Scientist: The target is a DUF1488 family protein from an unclassified Burkholderia: MDRSSLVWAGVPHSSDGVVFQIQVGRGLQRFHIPRSILERAFDLERLASDARQIECFYEHLAPILAVARKARSIAKADTVSLKVADFVRTGSAWTGQDSWVVTR

The starting antibody Fv is: VH: EVQLVESGGGVVQPGGSLRLSCVASGFTLHIYPINWVRQAPGKGLEWVAFVLFIINIKYYAESVRGRFTISRDDSKNTVFLQMDSLRPEDTAIYYCAKSSNDVDDSSYEIVLEHWGQGTLVTVSS VL: QSALTQPASVSGSPGQSITISCTGTSSDIIDGAPISWYRQHPGEAPKAIIFDASHRPSGISNRFSGSKFGNTASLTISGLQAEDEADYYCAAIGVGGRWLFGGGTKVTVL

Predicted complex (target, then binder):
Amino acid sequence: MDRSSLVWAGVPHSSDGVVFQIQVGRGLQRFHIPRSILERAFDLERLASDARQIECFYEHLAPILAVARKARSIAKADTVSLKVADFVRTGSAWTGQDSWVVTR
Amino acid sequence: EVQLVESGGGVVQPGGSLRLSCVASGFTLHIYPINWVRQAPGKGLEWVAFVLFIINIKYYAESVRGRFTISRDDSKNTVFLQMDSLRPEDTAIYYCAKSSNDVDDSSYEIVLEHWGQGTLVTVSS
Amino acid sequence: QSALTQPASVSGSPGQSITISCTGTSSDIIDGAPISWYRQHPGEAPKAIIFDASHRPSGISNRFSGSKFGNTASLTISGLQAEDEADYYCAAIGVGGRWLFGGGTKVTVL
């Protein structure tokens, strides 16, 4: 886990997942992981509280940061929203389906 | 309601030790960043230390590294700041402060939103 | 030794506007780091009044506004009142996740 790159994380007012920032060089890159990904990839319960969302995010920080770094290398945006495809691409070749797999 | 209450300040001689407590209520310490900030008499604010317990991250100001240690007691929702090898320049009011984990669509809530009342540490002969 | 530079004092008359600058010049400042502002009345703990350069926490008067251009943030207090007499600090997240504070500005209401 690259602890030195994560600067901050919080839950947006919509309660839709977690917004977080990592340090890249001397700058910051903001990301969004939607609630649906936390639910589908990381076993977050439906209707989970904001505290549970942030807890789930931290419990799975390493794989989330790995996906975020890859997504950042492709896109230049103020906020890079992570997508289901970003996680499915990690492990989808084995099933041949529109299912998704996250390596822990 | 979120509250933070510091205690454990007092008068000690140089080289002495103190343990400050920050008792939190209204939120779970485990998942929220907690910072210690100090203010010498008549001076400005100086960041001292940061902790985020869920991922076991602790950072210390260079001026206190190796002398100050953060720990917790989860059963009492309390953060401790153990201060060893105290120096006269450590004399200050010590605050604990909680960062927010909230954000709106257009802003970052990187802010020390809740502060305790502070506890005074005096290091003098 | 402050990584963020503020004027030592600013004064104004009741009803007028004043502006406090906060300029980051240290290599310890993260580029684009959000700026927050804190007000401290004597004998009290600091209270956040602005975050992310321009946003107000709940309960903070709209007389307080903030902006940022380049590496300089500004806090403006309009309709200056006696209760605004206090010390004001800017702050930012620095490299390594630590907080950096400005040296503080004493606001005097004349």

How does it sit?

Colleague: All structures and outcomes here are predictions, untested by experiment. Numbering runs sequentially along each chain; HC and LC mark the antibody's heavy and light chains, and unprefixed residues are the target's. HC CDR-H1 and CDR-H2 rest against the helix bearing Glu55 and Tyr58. CDR-H3 covers Trp8 and hydrogen-bonds to the loop from Val11 to His13. LC CDR-L1 holds the region around Arg26, while CDR-L3 meets Val7.

Scientist: HC Ile57, in CDR-H2, lies against Arg3. What does HC I57F do to target engagement?

Colleague: It probably weakens it. The model finds no reliable placement, perhaps because a rigid ring fits poorly beside Arg3.

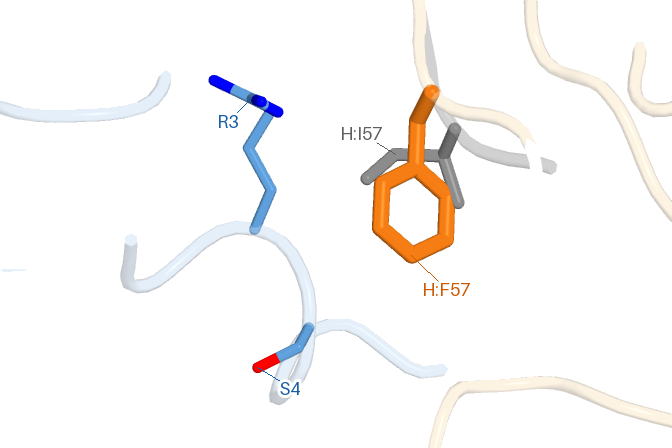
HC I57F near Arg3 and Ser4, with the old side chain gray, the new one orange and target residues blue. Throughout, dashed lines are the polar contacts of just the one model drawn; the description keeps to bonds found in a majority of the models.

Scientist: Verdict on HC S100Y, HC Y108N and LC G32S? HC Ser100 has no stable contact, HC Tyr108 leans on Gln21 and Arg30, and LC Gly32 grazes Leu28.

Colleague: Predicted to be strongly detrimental, with the docking uncertain. Losing the tyrosine's broad face could matter, but no edit is isolated.

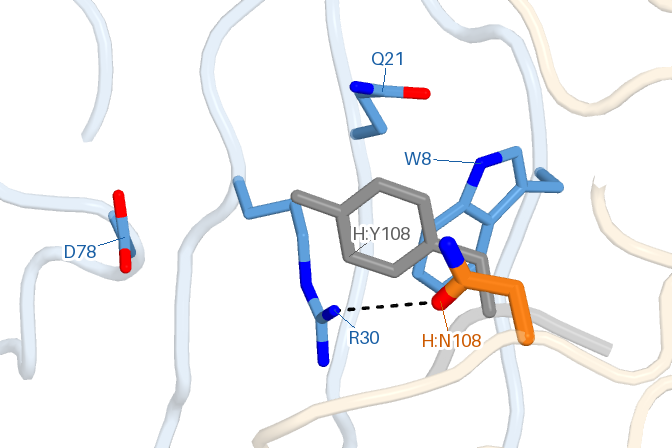
HC Y108N with Trp8, Gln21, Arg30 and Asp78.

Scientist: Are HC L52A, N101D and I110L together favourable for binding? HC Leu52 contacts Tyr58, HC Asn101 shares a backbone hydrogen bond with Val11, and HC Ile110 meets Trp8.

Colleague: Very unfavourable, by prediction. No dependable arrangement emerges. Reduced hydrophobic cover, added charge or altered branching could each contribute.

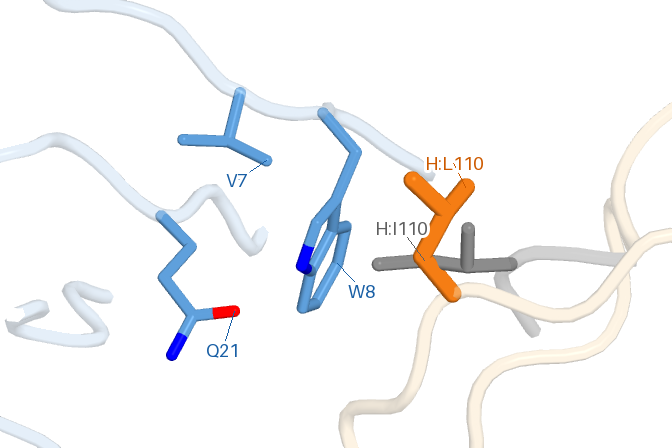
HC I110L with Val7, Trp8 and Gln21.

Scientist: LC Ile93, in CDR-L3, touches Val7. Predict the consequence of LC I93F.

Colleague: Probably weaker engagement. The complex becomes uncertain, suggesting that an aromatic ring is too bulky here.

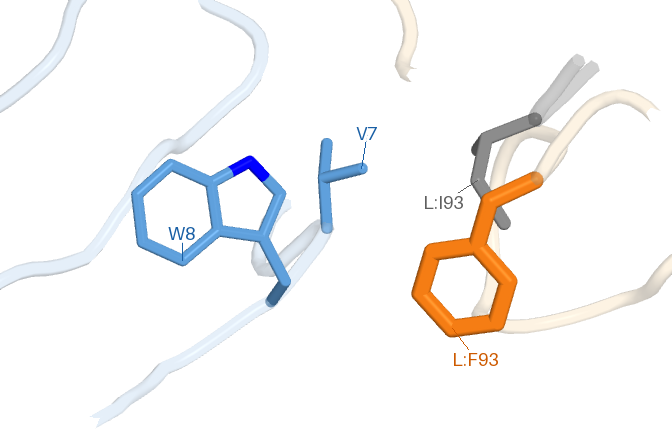
LC I93F beside Val7 and Trp8.

Scientist: Your verdict on HC S107D with LC I30Y and D31E? HC Ser107 brushes Arg30, LC Ile30 nestles against Gln23, Gly27 and Leu28, and LC Asp31 forms a salt bridge and backbone hydrogen bond with Arg26.

Colleague: Expected to be heavily detrimental, without a trustworthy binding mode. Longer side chains may disturb CDR-L1's fit even with its charge preserved, though the HC edit could also be responsible.

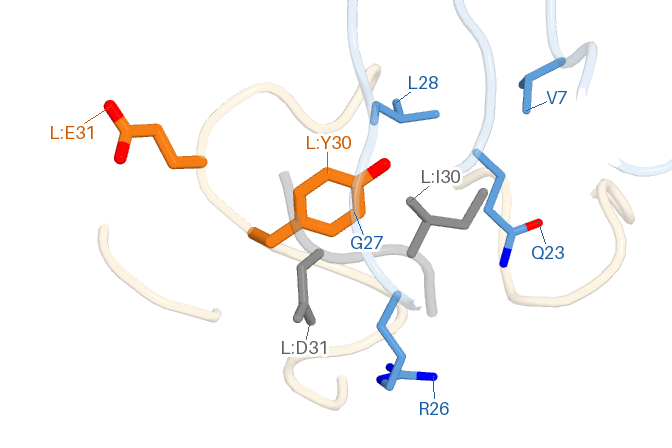
LC I30Y and D31E, laid onto the parent sequence's pose, near Gln23, Arg26, Gly27 and Leu28.

Scientist: Is HC I110L alone favourable or unfavourable? That is the CDR-H3 isoleucine against Trp8.

Colleague: Unfavourable in the prediction, and the placement is unresolved. Leucine is the same size, so branching near the backbone may be what suits this spot.

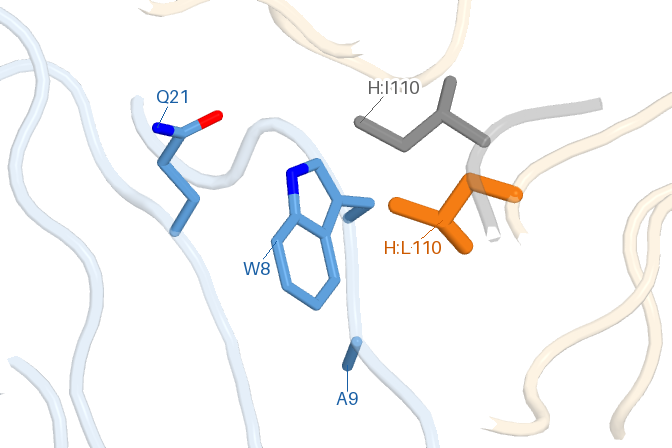
HC I110L with Trp8, Ala9 and Gln21.

Scientist: HC Tyr32, in CDR-H1, only skims Ala51. What follows from HC Y32G?

Colleague: Engagement probably weakens, and the model cannot settle the complex. That faint contact hardly explains it; glycine might loosen the loop.

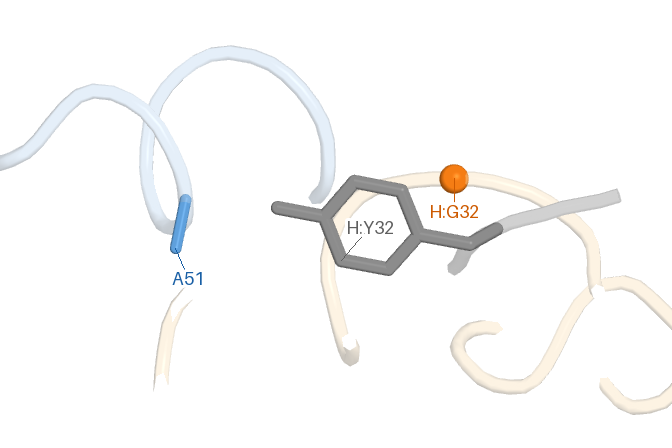
HC Y32G near Ala51.

Scientist: Verdict on HC D102S? This CDR-H3 aspartate just reaches Val11.

Colleague: Predicted neutral, so the parent sequence stays. Serine grazes Gly10 and Val11, and the pose moves. HC gains contacts with Arg3, His13 and Val19, while LC loses some along Arg26 to Leu28. These changes may cancel.

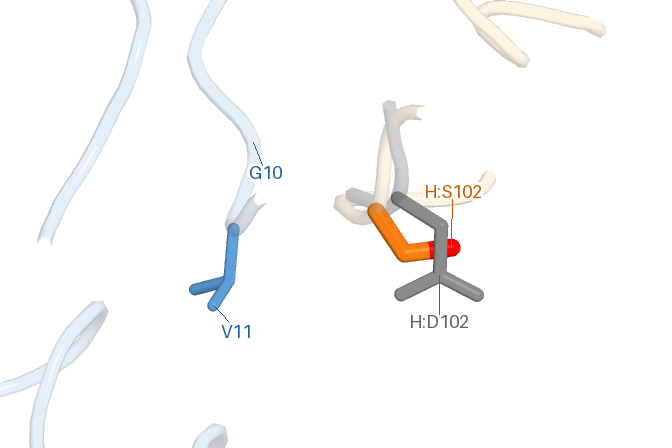
HC D102S beside Gly10 and Val11.

Scientist: Would HC I54V, I57Q and D104S be favourable? HC Ile54 contacts Glu55 and Tyr58, HC Ile57 meets Arg3, and the HC Asp104 backbone hydrogen-bonds to Arg30.

Colleague: They look neutral in the model and aren't kept. Valine retains Tyr58, glutamine skims Arg3, and serine brushes His13. LC backbone bonds to Arg26 also disappear, so these lost contacts seem dispensable in this combination.

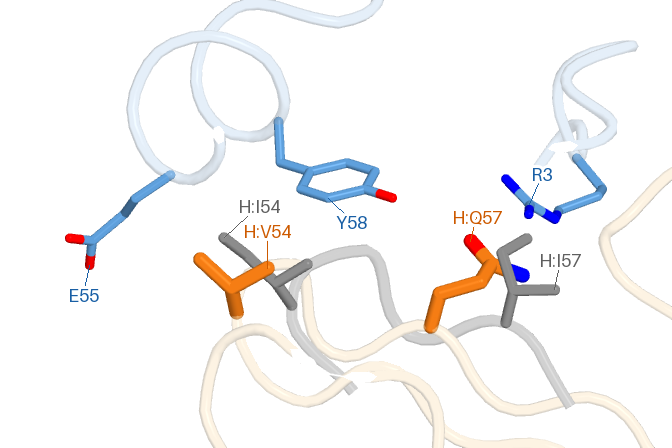
HC I54V and I57Q with Arg3, Glu55 and Tyr58.

Scientist: Predict the effect of HC L52Y, HC I55L and LC G96N. HC Leu52 and HC Ile55 both contact Tyr58, the latter also Leu61, while LC Gly96 grazes Gln23.

Colleague: Probably much weaker engagement, with no convincing pose. Crowding at Tyr58 or lost glycine flexibility are possible causes that this variant cannot separate.

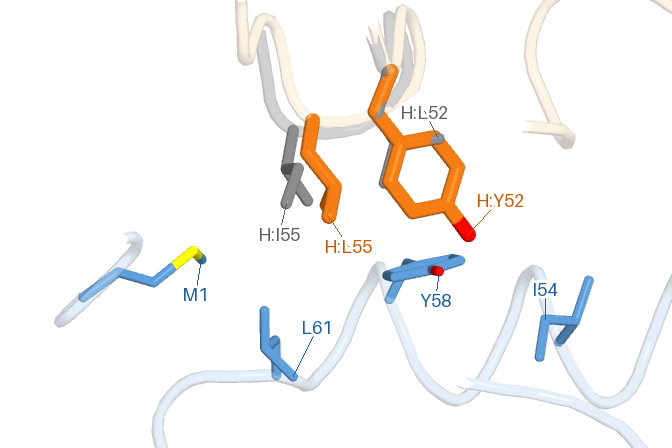
HC L52Y and I55L, laid onto the parent sequence's pose, near Ile54, Tyr58 and Leu61.

Scientist: And the verdict on LC P34L? This CDR-L1 proline lightly touches Leu28.

Colleague: Predicted beneficial, and it becomes the parent sequence. Leucine reaches Trp8, plausibly burying more of its ring. As the pose shifts, the LC Gly32 backbone bonds to Gln21, LC Val95 meets Ser5, and HC Asp104 meets His13. Some contacts with Arg3, Arg26 and Glu55 are lost.

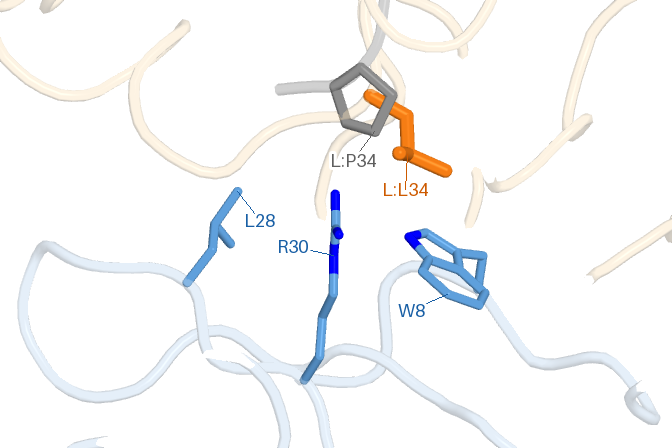
LC P34L with Trp8, Leu28 and Arg30.

Scientist: Are HC I57Y, HC N101G and LC G32A favourable? HC Ile57 now lacks a stable contact, HC Asn101 skims Gly10 and Val11, and LC Gly32 has that bond to Gln21.

Colleague: Predicted to be very unfavourable, leaving the docking in doubt. A ring at HC 57 may again fit poorly, but moving glycines into and out of loops could also reshape them.

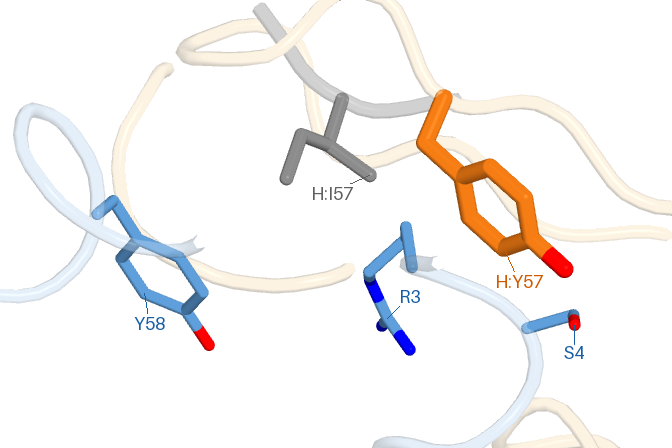
HC I57Y near Arg3, Ser4 and Tyr58.

Scientist: LC Ile93 still rests on Val7. How does LC I93L affect engagement?

Colleague: It probably strengthens it, and the edit is kept. Leucine touches both Val7 and Trp8, apparently extending the hydrophobic contact without phenylalanine's bulk. HC Ile55 gains Arg3, while HC Asp102 slips off His13.

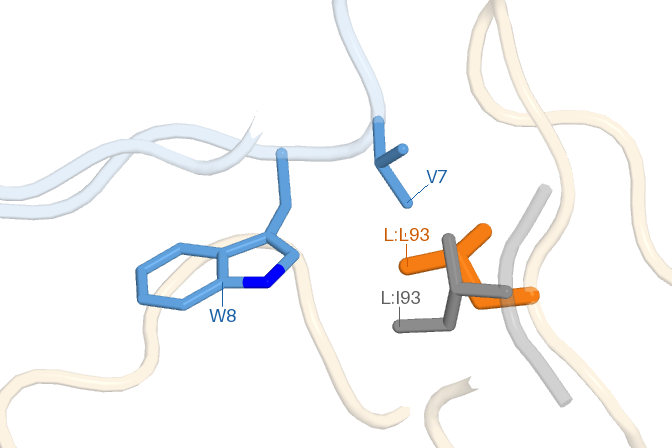
LC I93L beside Val7 and Trp8.

Scientist: Verdict on HC I110V with LC A33S and V95P? HC Ile110 contacts Trp8, LC Ala33 brushes Leu28, and LC Val95 lies against Ser5 and Gln23.

Colleague: Beneficial as modelled, and all three carry forward. Valine keeps Trp8, serine still brushes Leu28, and proline keeps Gln23. In a shifted pose, HC Asn101 bonds to the Ala9 backbone, HC Asp102 bonds to His13, and HC Val103 contacts Trp8. Valine preserves isoleucine's branching and proline may stiffen CDR-L3, but the credit belongs to the set.

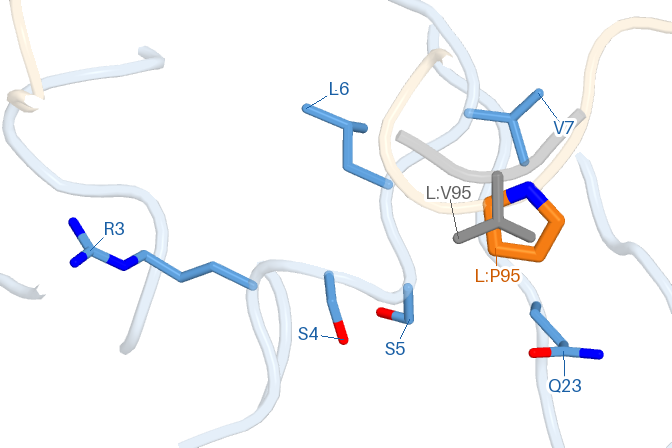
LC V95P with Ser5, Leu6, Val7 and Gln23.

Scientist: Are HC I54V, HC I57M and LC L93I favourable or unfavourable? HC Ile54 touches Glu55 and Tyr58, HC Ile57 is back against Arg3, and LC Leu93 spans Val7 and Trp8.

Colleague: Predicted favourable, giving a new parent sequence. Valine holds Tyr58, methionine lies along Arg3, and the restored isoleucine now reaches Trp8 as well as Val7. HC His30 gains a hydrogen bond to Glu55, while HC Asp104 loses one to His13. Flexible methionine may suit arginine's long side chain, though its contribution isn't isolated.

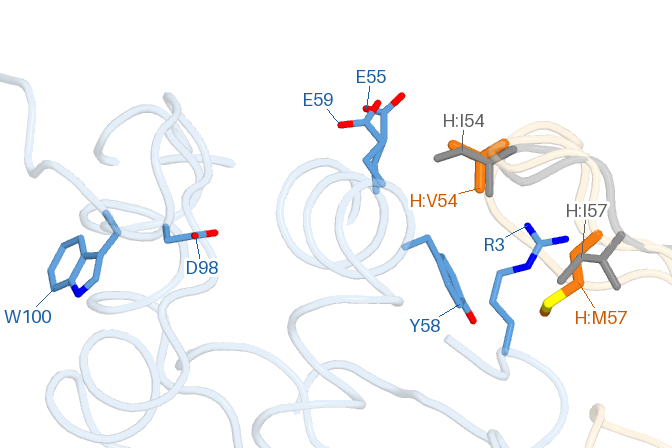
HC I54V and I57M with Arg3, Glu55 and Tyr58.

Scientist: LC Ile35, at the end of CDR-L1, makes no lasting target contact. What do you expect from LC I35V?

Colleague: Probably weaker engagement, so the parent sequence stands. Valine makes no lasting contact either, yet LC Ile30 loses Gly27 and Leu28, and HC Tyr108 loses its hydrogen bond to Arg30. The isoleucine may support the loops from behind.

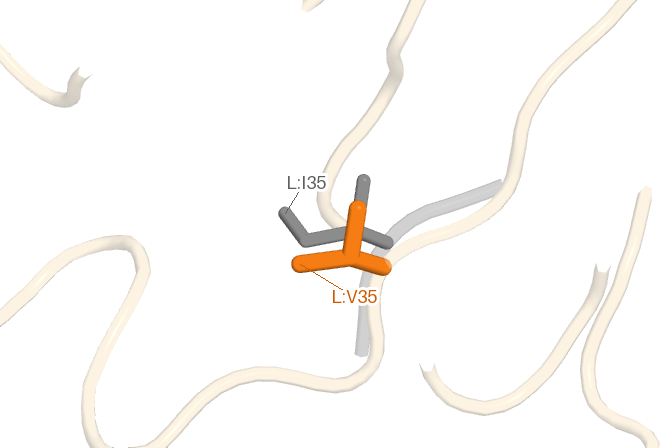
LC I35V, with no target residue close enough to draw.

Scientist: Which design is best overall?

Colleague: The one carrying HC I54V, I57M and I110V with LC A33S, P34L and V95P. It is predicted to be far better than the start, with a confidently modelled interface: VH: EVQLVESGGGVVQPGGSLRLSCVASGFTLHIYPINWVRQAPGKGLEWVAFVLFVINMKYYAESVRGRFTISRDDSKNTVFLQMDSLRPEDTAIYYCAKSSNDVDDSSYEVVLEHWGQGTLVTVSS VL: QSALTQPASVSGSPGQSITISCTGTSSDIIDGSLISWYRQHPGEAPKAIIFDASHRPSGISNRFSGSKFGNTASLTISGLQAEDEADYYCAAIGPGGRWLFGGGTKVTVL

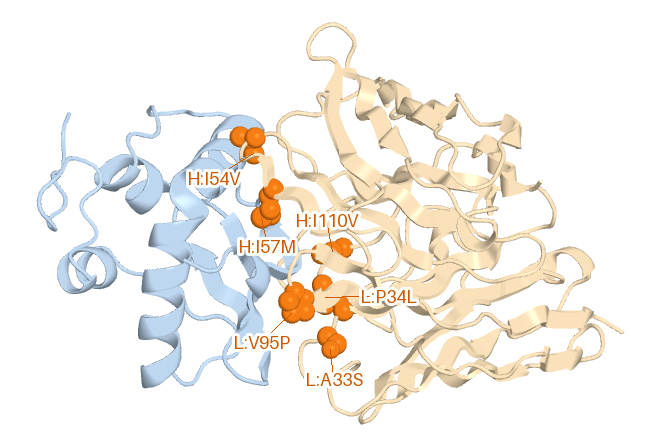
The final complex, with the target pale blue, the binder pale orange and side chains differing from the start as orange spheres.

Scientist: So what does this target want from a binder?

Colleague: The predictions favour surrounding Trp8 with aliphatic side chains at HC 103, HC 110, LC 34 and LC 93, alongside HC Tyr108, which also bonds to Arg30. They favour aliphatic residues at HC 31, 52, 54 and 55 against the Tyr58 helix, and at LC 30 against Gly27 and Leu28. Methionine at HC 57 fits beside Arg3.

Hydrogen bonds complete the modelled interface: HC His30 to Glu55, HC Tyr59 to Ser4, HC Asn101 to Ala9, and HC Asp102 to His13. The LC Gly32 backbone bonds to Gln21, and LC Gly96 and Gly97 pair with the target backbone around Leu6.

The predictions argue against aromatic rings at HC 57 or LC 93, leucine at HC 110, and trimming HC Tyr32 or LC Ile35, however little those two touch the target.